Client: The target is ATP11 protein from Oligohymenophorea: MKLSLIERESRDNVVDIWMKYHNNRNENVAYAISKKEYQKLTDRVKQSPMFLMPVKKNENDGNHFMMIGQGQEKTFMYTFLEDFKNNQTNAQPYFVLTIFDELLDKKDIALVRGDIINYKIDKNQANMVLNYSLSSYLKDDLYNKFVYNFNHQTHEFSFDDFKSHFKLE

The starting binder is an antibody Fv: VH: QVQLVQSGAEVKKPGASVKVSCKASGYISSPTLTNWMRQAPGQGLEWMGWIFDAIGLTTYADKFQGRVTFTLDTSISTAYMELSRLRSDDTAVYYCARSQLFGYNPFEYWGQGTLVTVSS VL: DVVMTQSPLSLPVTLGQPASISCRSSQSLVLSNGLSILHWYLQKPGQSPQLLIYLASNRASGVPDRFSGSGSGTDFTLKISRVEAEDVGVYYCMQAWQTPFTFGQGTKLEIK

In silico complex, binder last:
């Protein structure tokens, strides 16, 4: 999709076009955030780039696998923790979020696209990862407990609280 | 100035188990792994595995799979290594060492070592 | 498993003279970004090992300038420009490219 082609639309129409375009595709997920959310997110990613991200295998139990998320500027890369365990230095990303800020000043939005790589996660799982990642950086209590502590005060990071929050057991 | 302090020397009989502790003090700002190594008398270093300090995920070297267990007590900043069904060739100094999760695993901080002697 | 081979295994050196230790891996330790995942440790007599060099060539904090590391891929070298009495001990290379992490056999440096 060419962002230059939708610049002339209203803010709400841009978001609607973006969401509809990506919702019809199996390889992507999409979201949009305000300029205020974008600034908070990018500041927090700069300070705290690494985080844990669970992927539930189904919604009815705590069966899951773990990813390591790493943010850099406007990109989040997600690698399976099991791949990291076996070859920590060569783990390949299986999901990538990209934040597009071209309309940030003009329309008070940043567009978000998640790209599913190698189909190791499905679209529902990708939507959950996108939403959990953004809420973990944007909601103060989640950021402090699960992101900031993981990066800066790891002895204060409670994996039991993490598992309870995400209903992993 | 992170310090790793290990439990004291142990003497065990063949077939028993030993549990070595590794207590961290000082402040580490990034996520860490606790690695376990051993060194038999007059021999080199052998990596036994690691535990991810934040969540308890473990990796064991195949040689020790089924006999070694790593655990954590995060409330007291302590990692444990338990080796079961001890043999005389398990006599060694056992070390814990910490690496950063995202730093390509140089072992930056080492415990003082724990001598485990297995004799009949 | 990645096999690490050090040479020499015994290294007597005159004080003030240079020393060189070789380490070779059975497979490449290079990432796509060019980093080689190889680390060097010194175990002084009666002590725990301590980190000297990480990622082939970077000195750890507090390590004197006389220590340097070089090499890439499979062949690595640790050099001491001028050996001092405090440098006595056993030197180990270790690959952290993949588990199980493996050490070389060790090189015992002694003052003759």

How does it sit on the target?

Consultant: The prediction gives it no reliable placement, so there are no starting contacts to describe. Every structure and binding change we discuss is computed, with nothing measured in a lab. Numbering runs sequentially along each chain, and each step is compared with the incumbent, the best design so far.

Client: What happens with light Gln98His, in CDR-L3?

Consultant: Predicted affinity falls, and the starting design stays. An aromatic ring replaces a flexible amide, but neither version has a trustworthy pose, so contacts cannot explain the loss.

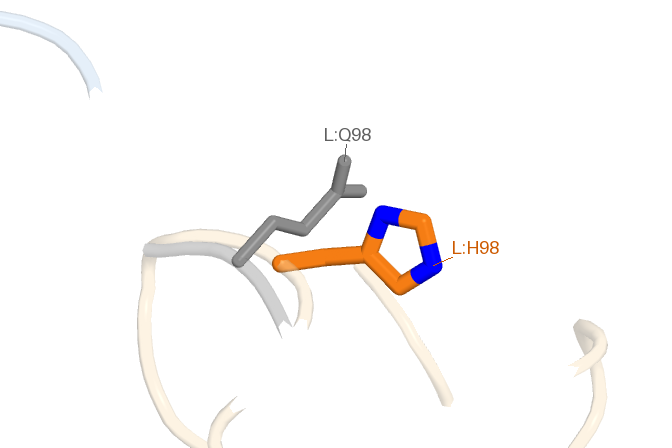
Light Gln98His, with the old binder laid onto the new pose and no target residue near enough to draw; close-ups show old side chains in gray, new ones in orange and target residues in blue. Here and below, any dashes link polar atoms that lie close in one sampled model; the description keeps to bonds found in a majority of the models.

Client: And heavy Ser29Thr in CDR-H1, together with heavy Phe102Val in CDR-H3?

Consultant: The pair is disfavored by the calculation and is dropped. Both swaps introduce branching next to the backbone, and valine also offers less nonpolar surface than phenylalanine. The placement remains uncertain, and neither swap can be blamed individually.

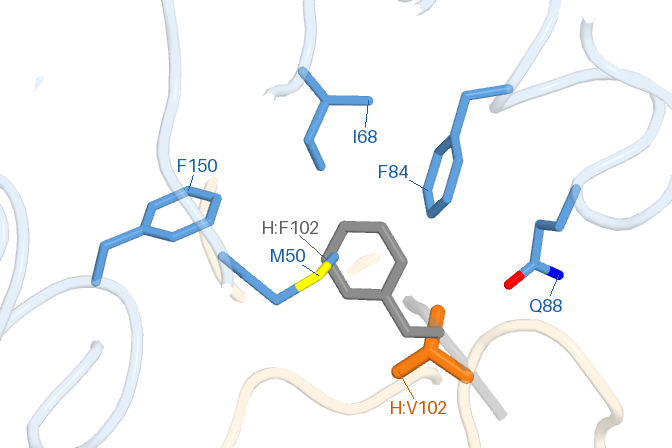
Heavy Phe102Val, with target Met50, Ile68, Phe84, Gln88 and Phe150.

Client: What about heavy Phe102Met alone?

Consultant: The modelled interface improves, making this the incumbent. A credible pose now appears, with heavy Met102 resting against target Met50, in a strand, and Phe84, in a helix. Methionine is nonpolar, unbranched and flexible, so it may fit between them more easily than a rigid ring or a short valine.

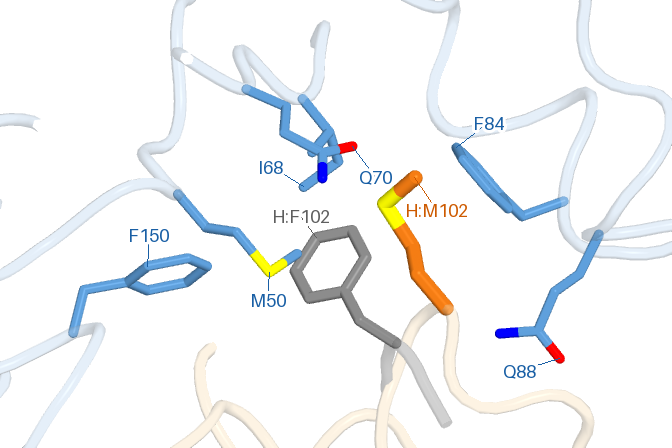
Heavy Phe102Met, with target Met50, Ile68, Gln70, Phe84, Gln88 and Phe150.

Client: How does light Thr99Asn, in CDR-L3, fare?

Consultant: It is predicted to boost binding and is carried forward. Threonine and asparagine both hydrogen-bond to the backbone of target Lys85, so the contacts alone do not explain the gain. The amide's longer reach may allow better geometry.

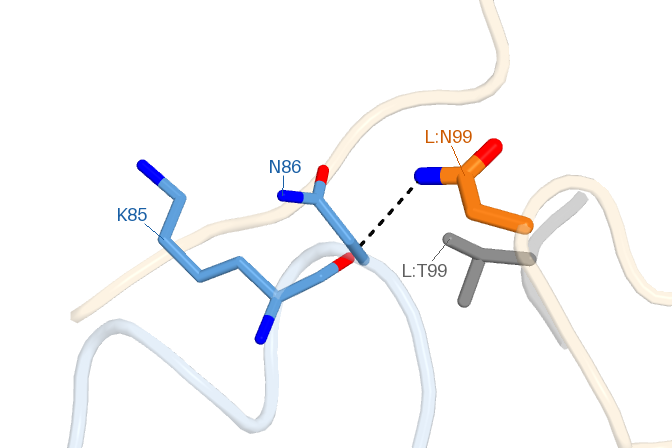
Light Thr99Asn, with target Lys85 and Asn86.

Client: What does heavy Ser30Gly do in CDR-H1?

Consultant: Predicted affinity rises, and glycine joins the incumbent. Before and after, this position's backbone hydrogen-bonds to the backbone of target Asn151. That bond needs no side chain, and glycine's wider range of backbone angles may let the loop make it with less strain.

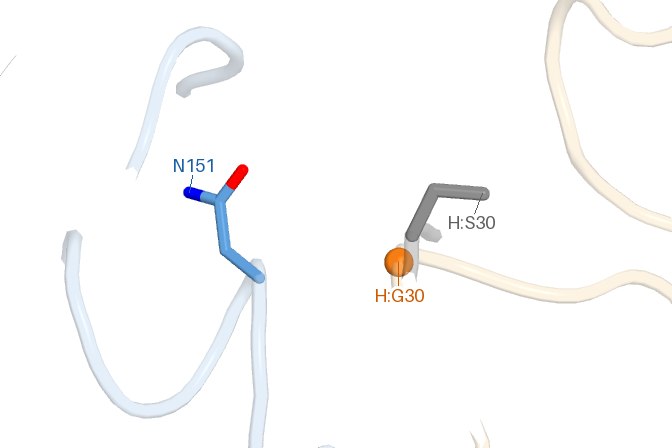
Heavy Ser30Gly, with target Asn151.

Client: And heavy Phe52Asn, in CDR-H2?

Consultant: The modelled interface deteriorates sharply, so phenylalanine stays. Its ring lies against target Ile68, Leu81 and Phe150, whereas with asparagine the binder loses its dependable pose altogether. A small polar amide is a poor match for that hydrophobic patch, and the result suggests that the ring is an anchor.

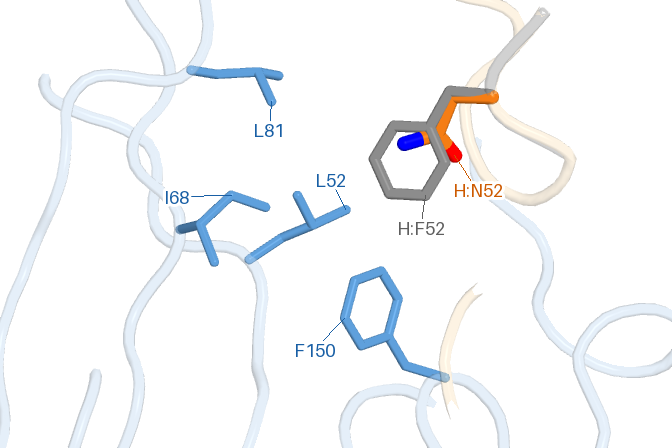
Heavy Phe52Asn, with the variant laid onto the earlier design's pose beside target Leu52, Ile68, Leu81 and Phe150.

Client: What comes of pairing heavy Ser29Pro with heavy Pro31Ala in CDR-H1?

Consultant: Predicted affinity falls steeply, and neither is kept. The contacts hardly show why. Heavy position 29 still grazes target Asn151, and alanine meets target Met50 and Phe150 as proline does. Heavy Leu101 even gains contact with target Phe84. Moving a proline changes where the backbone is constrained, which could strain the loop, but this step cannot separate the two swaps.

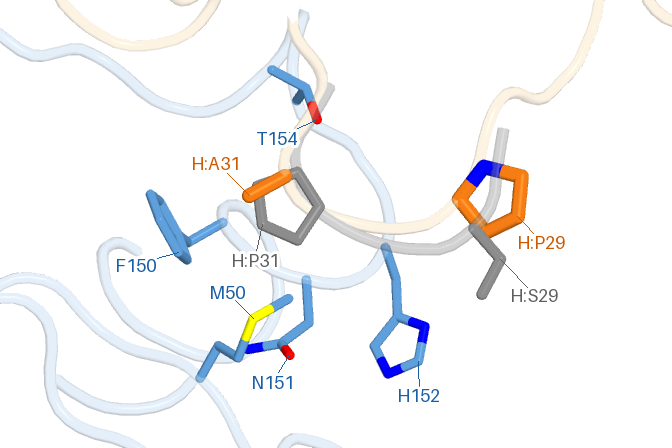
Heavy Ser29Pro and Pro31Ala, with target Met50, Phe150, Asn151, His152 and Thr154.

Client: How about heavy Asn105Gly, in CDR-H3?

Consultant: Predicted binding is about the same, so the incumbent holds. Either residue only brushes target Gln88, suggesting that the amide contributes little. Heavy Leu101 again picks up target Phe84, with no evident net benefit.

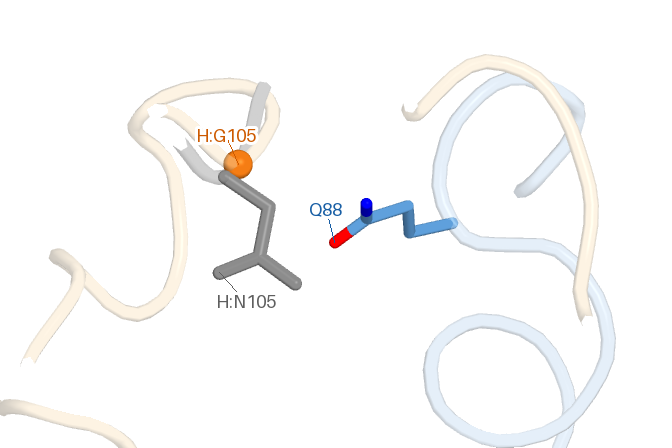
Heavy Asn105Gly, with target Gln88.

Client: What of light Trp97Tyr with light Phe101Leu, both in CDR-L3?

Consultant: Together they are favored by the calculation, and both are adopted. Where tryptophan only skims target Asn87, tyrosine leans on target Thr89 and hydrogen-bonds to it through its own backbone. At light 101, a faint touch on target Gln88 gives way to no lasting contact. Light Asn99 also gains a hydrogen bond to the backbone of target Asn86. Smaller side chains may let the loop settle against this polar stretch, though the credit belongs to the pair.

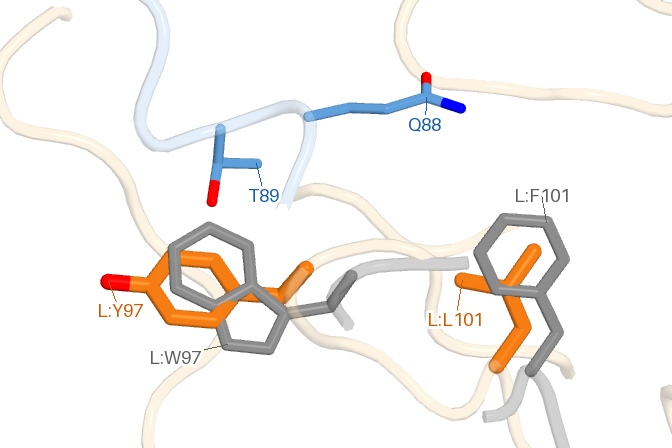
Light Trp97Tyr and Phe101Leu, with target Gln88 and Thr89.

Client: And heavy Gln100Lys, in CDR-H3?

Consultant: This swap is predicted to boost binding and enters the incumbent. Neither residue keeps a steady hold on the target, so direct contacts give no explanation. An effect of the added positive charge, or of loop shape, is possible but speculative.

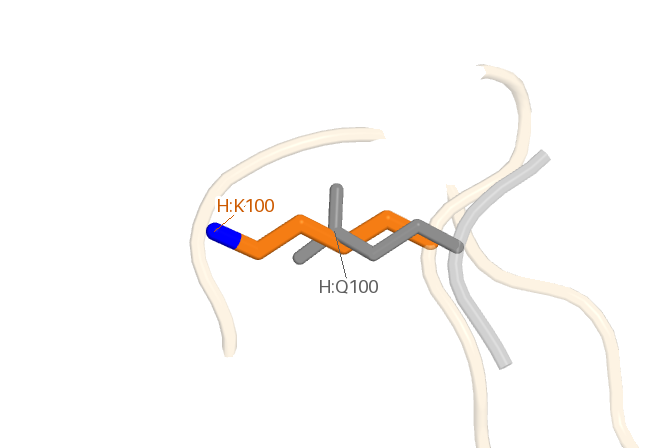
Heavy Gln100Lys, with no target residue near enough to draw.

Client: What happens with heavy Leu57Tyr, in CDR-H2?

Consultant: The calculation has no real preference, and leucine remains. Leucine lies against target Leu81 and Lys85, while tyrosine keeps Leu81 and trades Lys85 for Phe159. Nearby, heavy Phe52 reaches target Leu52, and the backbone of heavy Thr58 hydrogen-bonds to target Lys85. Packing against target Gln88 passes from heavy Tyr104 to heavy Asn105. It looks like an even exchange.

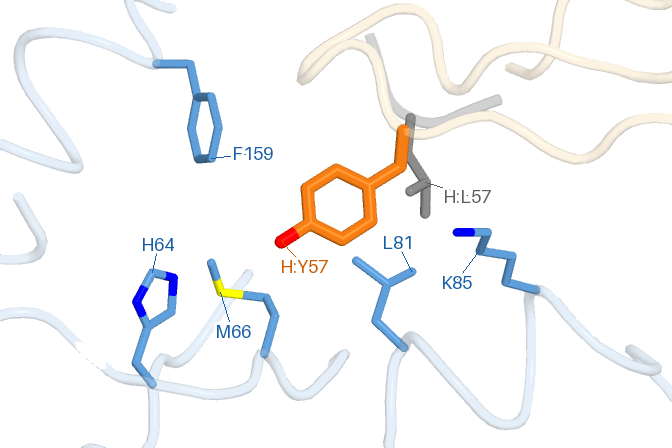
Heavy Leu57Tyr, with target His64, Met66, Leu81, Lys85 and Phe159.

Client: How does heavy Phe107Leu, in CDR-H3, turn out?

Consultant: Predicted affinity holds roughly level, and the swap is not retained. Neither side chain consistently meets the target. A hydrogen bond from heavy Thr59 to the backbone of target Lys85 disappears, while the backbone of heavy Thr58 bonds to that lysine, perhaps compensating. Heavy Leu101 also loses contact with target Met50.

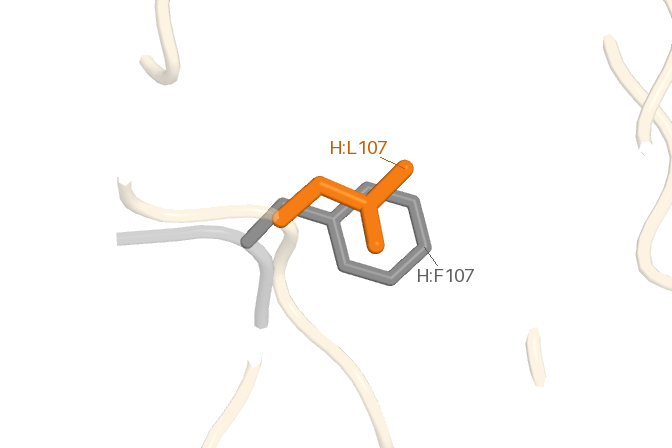
Heavy Phe107Leu, with no target residue within drawing range.

Client: What does heavy Asn105Gly do on the present incumbent?

Consultant: Again, modelled binding is essentially unchanged, and asparagine stays. Both residues sit at the fringe of target Gln88. Heavy Tyr104 stops packing against target Gln88, and light Tyr97 against target Thr89, which suggests that those contacts are not decisive.

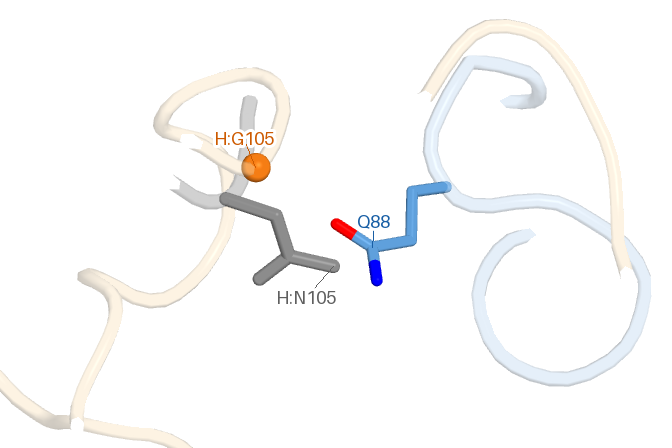
Heavy Asn105Gly in this step, with target Gln88.

Client: And heavy Thr34Ile, in CDR-H1?

Consultant: It is predicted to diminish binding, so threonine is kept. Neither residue has a stable target contact, but others shift. Heavy Leu101 loses target Met50 and Ile68, and the hydrogen bond from heavy Tyr27 to target His152 moves to that histidine's backbone. The backbones of heavy Gly30 and Thr58 gain bonds to target Thr154 and Lys85, respectively. The bulkier, nonpolar isoleucine may nudge the loops, costing hydrophobic packing that the new bonds do not repay.

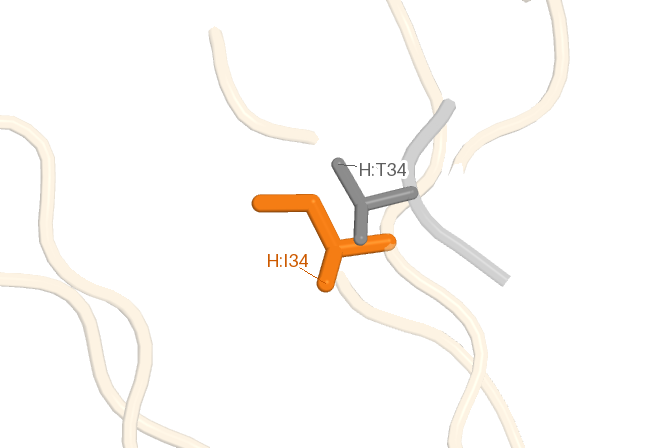
Heavy Thr34Ile, with no target residue close enough to show.

Client: What about heavy Met102Phe, restoring the original CDR-H3 residue?

Consultant: The reversal is disfavored by the calculation, and methionine stays. Methionine touches target Met50, Gln70 and Phe84, and phenylalanine keeps these while adding Ile68. The backbone of heavy Thr58 also bonds to target Lys85. Meanwhile heavy Leu101, heavy Tyr104 and light Tyr97 lose their packing against target Met50, Gln88 and Thr89, respectively. Each of those losses also occurs in a neutral step, so none alone explains this one. The rigid ring may simply fit less comfortably, despite its extra contact.

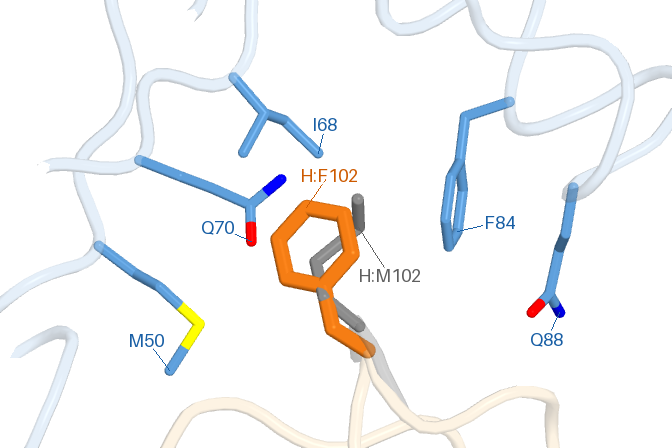
Heavy Met102Phe, with target Met50, Ile68, Gln70, Phe84 and Gln88.

Client: Which design comes out best overall?

Consultant: The incumbent carrying heavy Ser30Gly, Gln100Lys and Phe102Met, with light Trp97Tyr, Thr99Asn and Phe101Leu. Its predicted binding is far better than the starting design's, and its interface is modelled with confidence.

Its sequence is: VH: QVQLVQSGAEVKKPGASVKVSCKASGYISGPTLTNWMRQAPGQGLEWMGWIFDAIGLTTYADKFQGRVTFTLDTSISTAYMELSRLRSDDTAVYYCARSKLMGYNPFEYWGQGTLVTVSS VL: DVVMTQSPLSLPVTLGQPASISCRSSQSLVLSNGLSILHWYLQKPGQSPQLLIYLASNRASGVPDRFSGSGSGTDFTLKISRVEAEDVGVYYCMQAYQNPLTFGQGTKLEIK

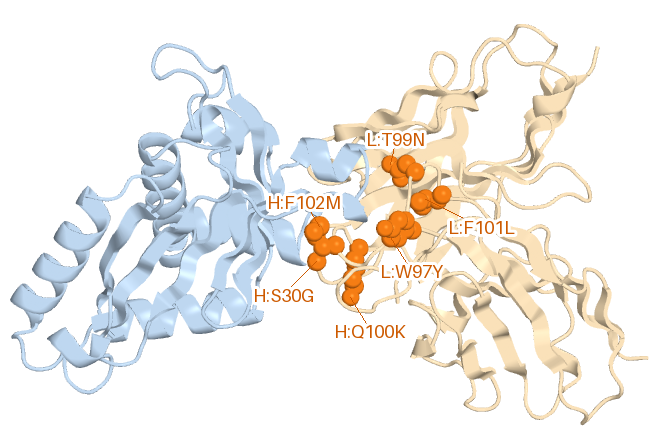
The whole final complex, with the target in pale blue, the binder in pale orange and side chains that differ from the start as orange spheres.

Client: So what does this target want from a binder?

Consultant: The predictions favor a hydrophobic center supplied by the heavy chain. Keep an aromatic ring at heavy 52, against target Leu81 and Phe150, and a flexible methionine at heavy 102, against target Met50, Gln70 and Phe84. Heavy Pro31, Trp50, Ala54, Ile55 and Leu101 extend that nonpolar surface, though none is tested alone. Heavy 57 accepts leucine or tyrosine.

Around that center, they favor hydrogen bonds involving backbone. Glycine at heavy 30 pairs with target Asn151. Asparagine at light 99 reaches the backbones of target Lys85 and Asn86, while its own backbone bonds to Asn87. Light Tyr97, beside target Thr89, is favored together with light Leu101, and lysine is preferred at heavy 100 without any steady contact.

The predictions argue against a small polar residue at heavy 52, phenylalanine at heavy 102, isoleucine at heavy 34, and moving the proline from heavy 31 to 29. They favor side chains that fit the hydrophobic patch while leaving the surrounding loops well seated.